Designing a minibinder against a Mesorhizobium protein

The target is a phosphohydrolase-associated domain-containing protein from an unclassified Mesorhizobium.

Target sequence: MPMGRLTKGVFNPDEIEVLSRVFAATSAANETEEQKEHRASRIIANYMAGITDERELIELSRKPLGR

Starting binder: SLKELEKKYPALFKILRKYEKYAKRFGKKVKKVLEEGEKVPEKLLEALEEEMEEIKKEAENEDLPIGVRRFLEALVKELIEIVEAAKAAAQ

This is the structural model for those sequences.
Amino acid sequence: MPMGRLTKGVFNPDEIEVLSRVFAATSAANETEEQKEHRASRIIANYMAGITDERELIELSRKPLGR
Amino acid sequence: SLKELEKKYPALFKILRKYEKYAKRFGKKVKKVLEEGEKVPEKLLEALEEEMEEIKKEAENEDLPIGVRRFLEALVKELIEIVEAAKAAAQ
Repeated sequence: MPMGRLTKGVFNPDEIEVLSRVFAATSAANETEEQKEHRASRIIANYMAGITDERELIELSRKPLGR
Repeated sequence: SLKELEKKYPALFKILRKYEKYAKRFGKKVKKVLEEGEKVPEKLLEALEEEMEEIKKEAENEDLPIGVRRFLEALVKELIEIVEAAKAAAQ
């Protein structure tokens, strides 16, 4: 719920570490800064939507990129 | 540490900071409204409604990342419910 995050800070350190690991695990070769920002936004959006499991986030973020 | 993570992943932290920026900006007014309970001052409620219009405008900004835009849209939906409840409690 966005309201709860408004009053306590949106992300705590443990969440930031998970998001960082997912971001690192899903990078692709030759990304521009804009592409990195778009990928970060999608990861965070999925996380905020309730997909908080690190492995699941990685799998979802990898599908558009393939192997 | 978080400072080391920010150095490694500046693009990620740029997006995280956008969420925090809007949360800090709008959270203060929302918290004030909730603290007033049943008798929210008309000027505070008017200020919150003006802020909601600004949030809607920002959610249409194509330069914002899609995740931030979705967060702002969800915030507006929750604020509408709060404003409606505050108005009903006042009347």

Nothing here was measured in a lab: all structures and all effects on binding are computed predictions.

1. What does A11L + I15F do, given that the binder's A11 rests against target K36 and its I15 sits among target E37, A40, S41 and I44? The modelled interaction gets much weaker, and the starting binder remains the working design. The variant has no reliable placement on the target. Both edits add bulk against the same target helix, so crowding is a plausible cause, though either could be responsible.

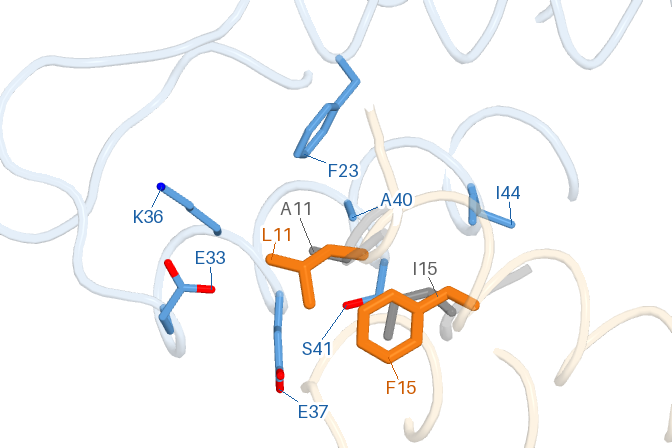
Close-up of A11L + I15F near target K36, E37, A40, S41 and I44, with old side chains in gray, new ones in orange and target residues in blue. Here and below, any dashes link polar atoms that lie close in one sampled model; a bond that most other predictions lack is treated as absent in the text.

2. The binder's L12 lies against target S20, F23, A40 and I44, and its F71 against target P2 and M48. How does L12T + F71H fare? The predicted effect is strongly negative, and the pair is dropped. No dependable complex emerges. Threonine is shorter and more polar than leucine, and histidine more polar than phenylalanine, so both probably make poorer cover for these largely nonpolar patches.

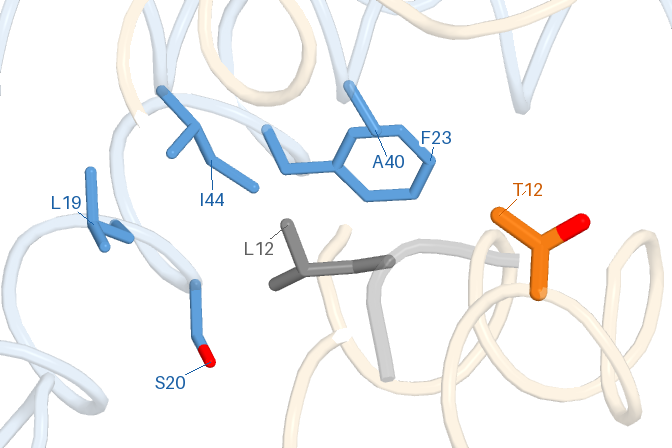
L12T, overlaid on the working design's pose, with target L19, S20, F23, A40 and I44.

3. What follows from L16Q + I66V, when binder L16 meets target F11, I16 and I44, and binder I66 only grazes target S41? The pair is predicted to weaken binding greatly and is not kept. The model cannot settle on a bound arrangement. L16Q is the likelier cause, since it puts an amide among hydrophobic side chains where it would struggle to find hydrogen-bond partners, but it is not tested alone.

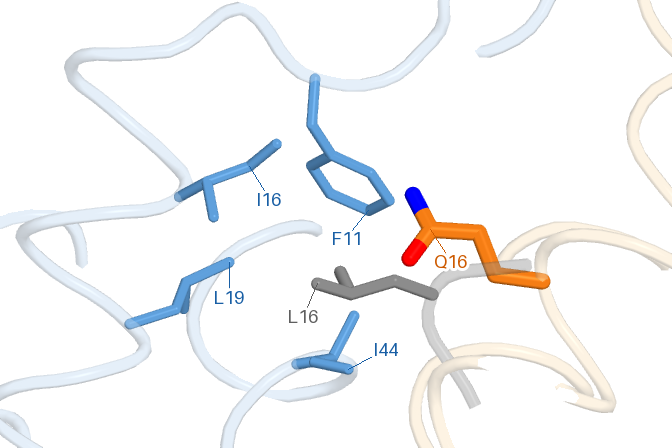
L16Q, overlaid on the working design's pose, with target F11, I16, L19 and I44.

4. Binder L12 covers the patch around target F23, while binder E20 touches target V10 and hydrogen-bonds to the backbone of V10 and F11. What happens with L12Q + E20S? The modelled interaction becomes far weaker, so the working design stands. Where the variant would sit is uncertain. Glutamine brings polarity to a greasy patch, and serine may be too short to reach the loop backbone as glutamate does.

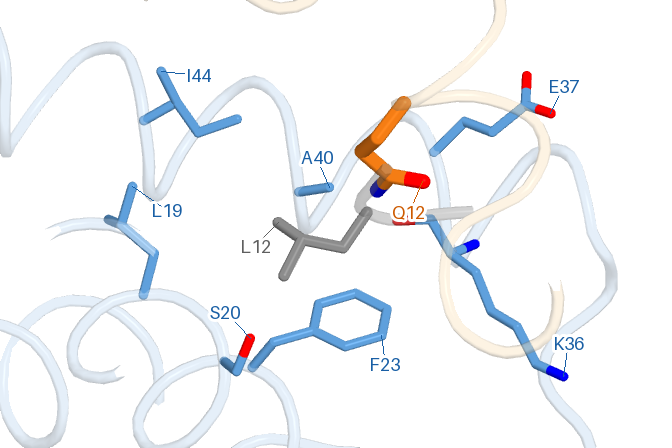
L12Q, overlaid on the working design's pose, with target S20, F23, A40 and I44.

5. How about E20M + A23S, which replaces that same hydrogen-bonding glutamate and a binder alanine that just brushes target L6 and V10? The predicted effect is negative, and neither edit is kept. Binder M20 lies against target V10 and F11 without the hydrogen bonds, while binder S23 bonds to the backbone of target L6 and touches G9. Binder Y19 gains a bond to the backbone of target S41, but binder F71 and E78 lose target P2, and binder L79 loses target M3. The new bonds apparently do not make up for the losses.

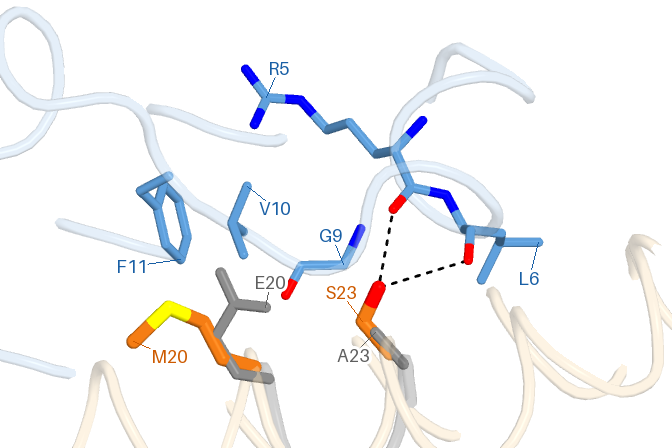
E20M + A23S beside target L6, G9, V10 and F11.

6. Binder Y19 leans on target V10, F11 and I44, and binder V30 on target M3 and L6. What comes of Y19M + V30L? Predicted binding is about the same, and the working design is unchanged. Of tyrosine's partners, M19 retains only I44, while L30 keeps those of valine. Binder F71 trades target P2 for M1, binder E78 also loses P2, and binder E20 loses its bond to target V10. Both positions remain hydrophobic, which may be why the pair is tolerated, though opposing effects could also cancel.

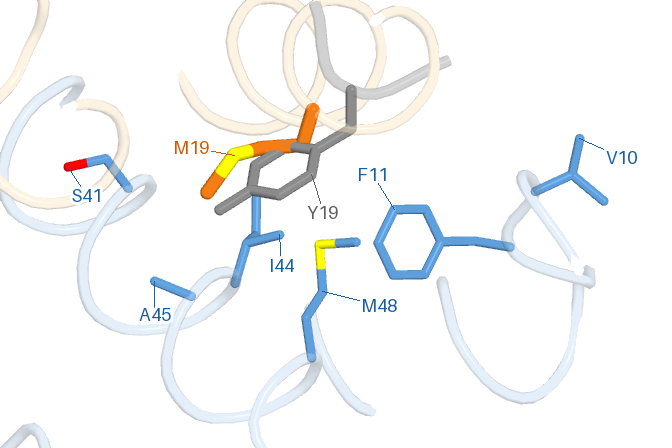
Y19M beside target V10, F11, I44 and M48.

7. What is the effect of G67S + F71K, where the backbone of binder G67 hydrogen-bonds to target S41 and binder F71 covers target P2 and M48? The pair is predicted to weaken binding sharply and is set aside. It yields no trustworthy bound structure. A side chain at 67 may obstruct the close approach that glycine allows, and lysine at 71 puts a charge where a ring covered nonpolar surface.

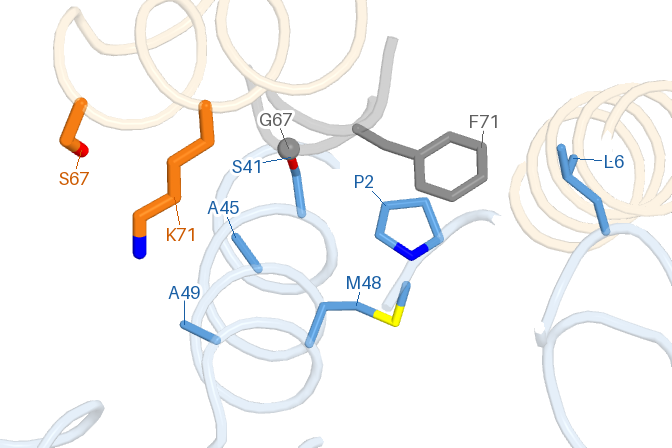
G67S + F71K, overlaid on the working design's pose, with target P2, S41, A45 and M48.

8. Binder L5 contacts target E17 and S20, and binder L12 contacts target S20, F23, A40 and I44. Where does L5K + L12V lead? To a much weaker modelled interaction, so both edits are discarded. The binder's position cannot be predicted with confidence. Lysine could in principle pair with target E17, but no benefit shows. Valine is nonpolar yet shorter than leucine and less at home in a helix, so hydrophobicity alone may not suffice at 12.

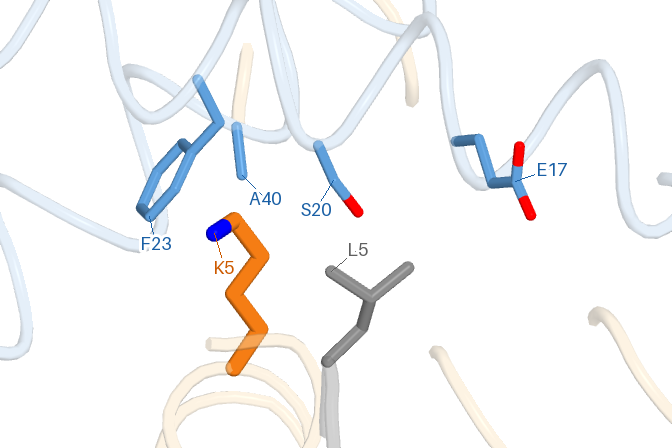
L5K, overlaid on the working design's pose, with target E17, S20 and F23.

9. What does E20P + E78K do, when binder E20 holds the backbone of target V10 and F11, and binder E78 lies along target M1, P2 and M3, hydrogen-bonding to the backbone of M3? The predicted effect is heavily negative, and the working design stays. No convincing complex forms in the model. Proline is likely to distort the binder's second helix, and neither new side chain can accept hydrogen bonds as glutamate does.

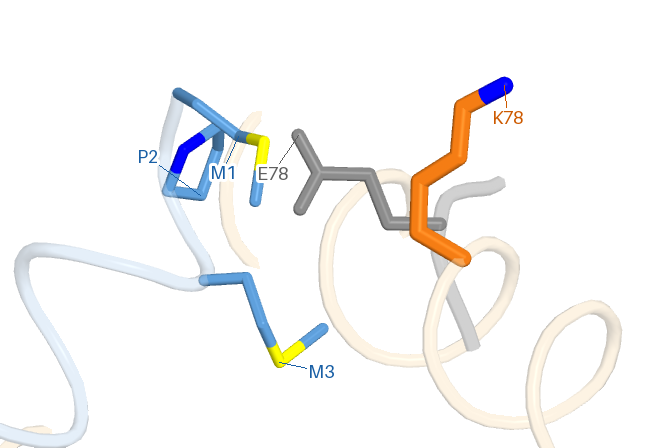
E78K, overlaid on the working design's pose, with target M1, P2 and M3.

10. Binder Y9, in a loop, rests on target S20, F23 and A24, while binder A23 has only slight contact with target L6 and V10. How does Y9N + A23L fare? The modelled interaction gets stronger, and this variant becomes the working design. Binder L23 reaches target L6, G9, F11 and M48, while binder N9 keeps only target F23. Binder Y19 now hydrogen-bonds to the backbone of target S41 and A45, and binder A11 touches target E37. Meanwhile binder L2 loses target P13, and binder L5 leaves target E17 and S20. Leucine probably fills a hydrophobic hollow that alanine left open, although the edits are not tested separately.

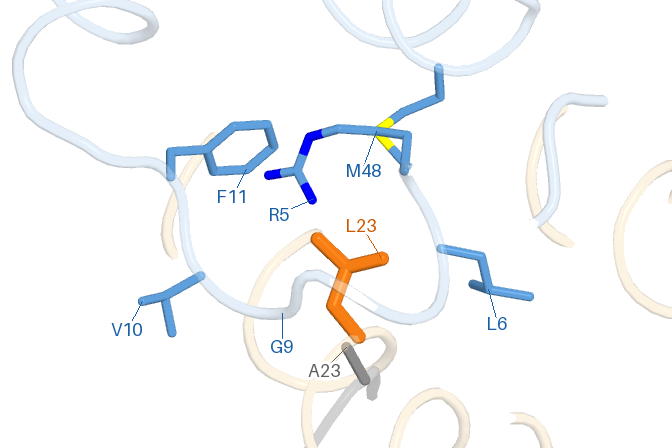
A23L beside target L6, G9, F11 and M48.

11. Binder Y19 now touches target F11, I44, A45 and M48 in addition to making its backbone bonds, and binder V30 touches target L6 and T7. What follows from Y19W + V30I? Binding is predicted to weaken greatly, and the pair is rejected. W19 keeps F11, I44 and M48 but loses A45 and both hydrogen bonds, while I30 touches target M3 instead of its old partners. The binder's G67 bond to target S41 goes too, as do its K31 contact with target T7 and F71 contact with target M1. Since the earlier pair containing methionine at 19 was tolerated, tryptophan's bulk may matter beyond the missing hydroxyl.

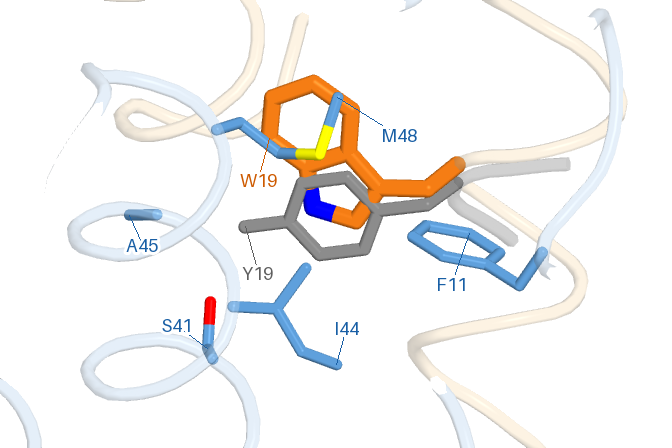
Y19W beside target F11, S41, I44, A45 and M48.

12. What about V68S + R70D, given that binder V68 only skims target S41 and binder R70 only skims target R67? The predicted effect is strongly negative, so neither is carried forward. The model finds no secure way to place the variant. Such faint contacts do not explain the result; a disturbance within the binder's fourth helix is one possibility.

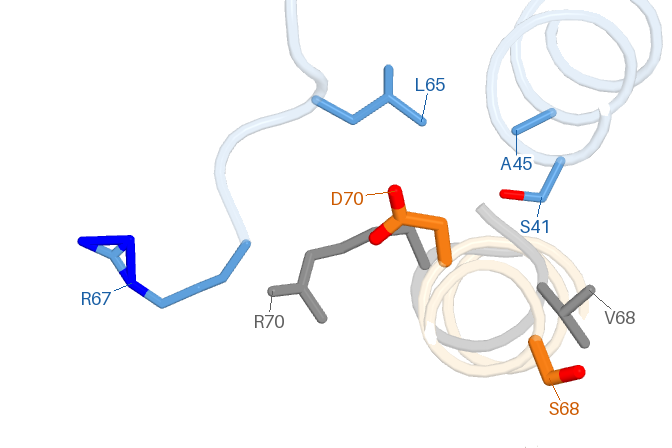
V68S + R70D, overlaid on the working design's pose, with target S41, A45, L65 and R67.

13. Binder K24 lies against target V10, and binder F71 against target M1 and M48. What does K24R + F71Y bring? The modelled interaction gets far weaker, and the working design is retained. Although both swaps are chemically modest, the bound arrangement becomes uncertain. Tyrosine's hydroxyl may be unwelcome in this nonpolar site, in keeping with the histidine and lysine variants at 71, but arginine could contribute too.

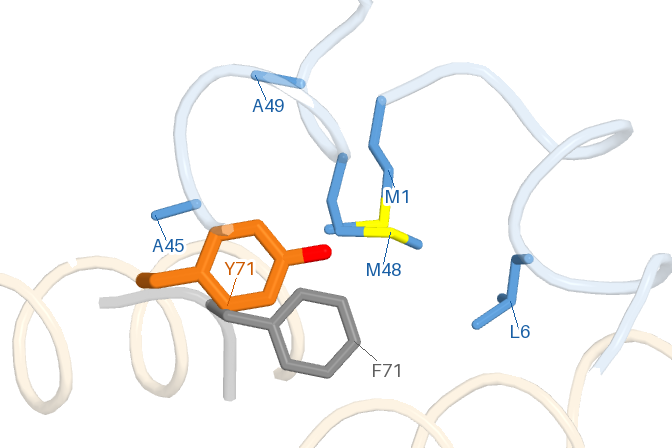
F71Y, overlaid on the working design's pose, with target M1, L6, A45 and M48.

14. How does I15H + L23I turn out, when binder I15 sits among target E37, A40, S41 and I44, and binder L23 among target L6, G9, F11 and M48? It is predicted to weaken binding substantially and is dropped. The binder shifts position: H15 merely grazes target L65, and I23 makes no consistent contact. Binder Y19 loses its backbone bonds, and binder L2 leaves target I16. A ring may fit poorly at 15, as the phenylalanine variant also suggests, and isoleucine's branch near the backbone may not suit the space leucine fills.

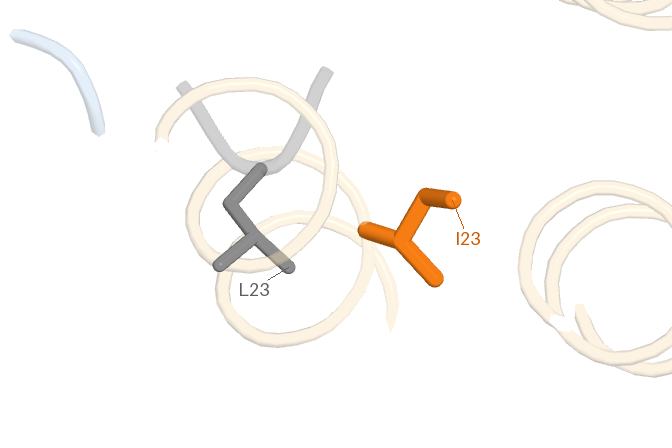
L23I, with the previous binder overlaid on the variant's pose and no target residue drawn.

15. Binder K31 contacts target T7, which binder L34 touches only lightly. What is the result of K31Y + L34F? The predicted effect is negative by a wide margin, and the edits are left behind. No reliable complex is obtained. Two aromatic rings might crowd the target's first helix, but the sparse original contacts offer little explanation.

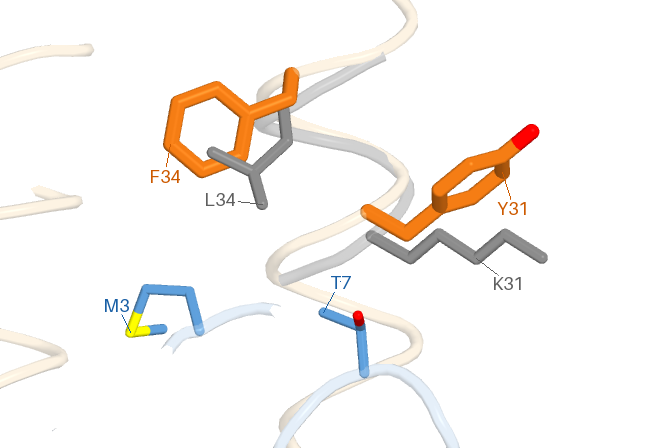
K31Y + L34F, overlaid on the working design's pose, with target M3 and T7.

16. What happens with L12V + K14L, now that binder L12 rests on target S20 and F23, and binder K14 forms a salt bridge with target E37? The modelled interaction weakens a great deal, leaving the working design in place. The variant lacks a credible bound position. Leucine at 14 cannot form the salt bridge, and valine at 12 appears in a second much weaker pair, which adds to the suspicion that leucine's reach matters there.

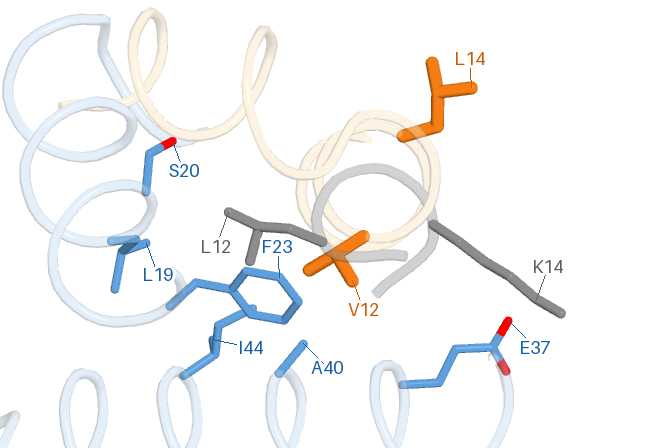
L12V + K14L, overlaid on the working design's pose, with target S20, F23, E37 and A40.

17. Binder L12 meets target S20 and F23, and binder K31 meets target T7. What does L12H + K31H do? The pair is predicted to weaken binding severely and is not adopted. Its placement on the target is unresolved. A flat, polar ring is probably a poor substitute for leucine against target F23, though the edit at 31 may share the blame.

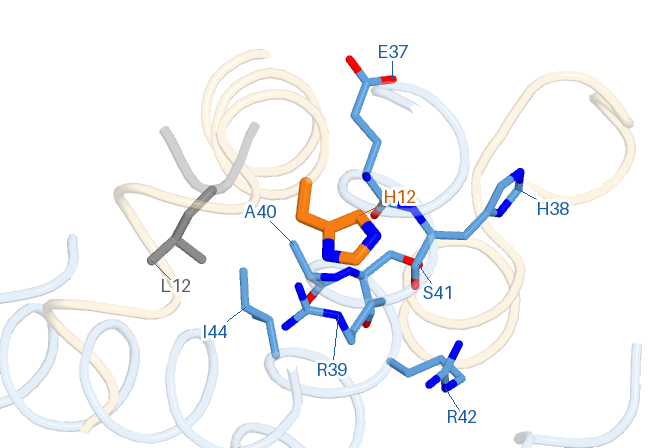
L12H, overlaid on the working design's pose, with target E37, A40, S41 and I44.

18. What comes of F26I + L75V, where binder F26 has no lasting contact with the target and binder L75 touches target L6? The predicted effect is positive, and the variant becomes the working design. Binder I26 now meets target L6, V75 meets target M1 instead, and binder L34 gains target M3. Binder E78 loses a hydrogen bond to the backbone of target M1. The smaller hydrophobic side chains may let the target's N-terminal segment settle more snugly, but neither edit can be credited alone.

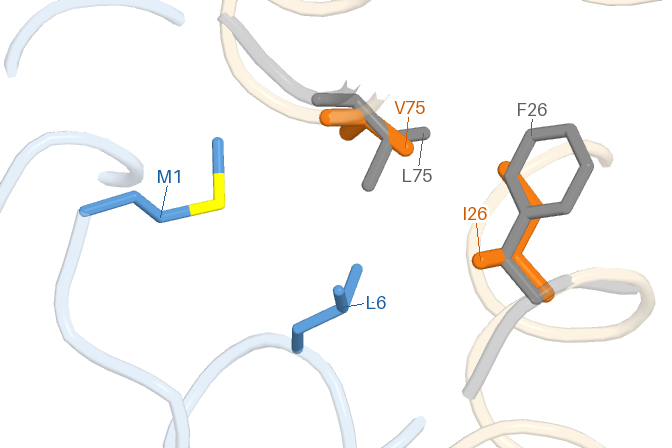
F26I + L75V beside target M1 and L6.

The best design overall carries Y9N + A23L + F26I + L75V. Its complex is modelled with confidence, and its predicted binding is much stronger than the starting binder's.

Final binder: SLKELEKKNPALFKILRKYEKYLKRIGKKVKKVLEEGEKVPEKLLEALEEEMEEIKKEAENEDLPIGVRRFLEAVVKELIEIVEAAKAAAQ

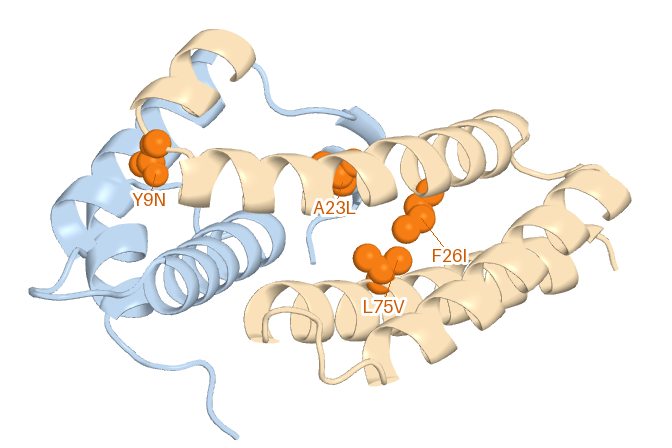
The whole final complex, with the target in pale blue, the binder in pale orange and the side chains that differ from the start as orange spheres.

What does this target want from a binder? The predictions favor well-fitted hydrophobic side chains along the binder's second helix: leucine at 12 against target F23, isoleucine at 15 against target A40 and I44, leucine at 16 against target F11 and I44, and leucine at 23 among target L6, F11 and M48. They also favor nonpolar cover for the target's N-terminal segment, supplied by binder I26, L34, V75 and I82, with binder F71 spanning target M1 and M48.

The favored polar contacts are the salt bridge from binder K14 to target E37, and hydrogen bonds from binder Y19 to the backbone of target S41 and A45, from binder E20 to the backbone of target F11, and from the backbone of binder G67 to target S41.

The predictions argue against shorter or polar residues at binder position 12, polar groups at 16 or 71, rings at 15, tryptophan at 19, isoleucine at 23 and replacing the glutamate at 20. Because every step combines two edits, these preferences for individual positions remain inferences.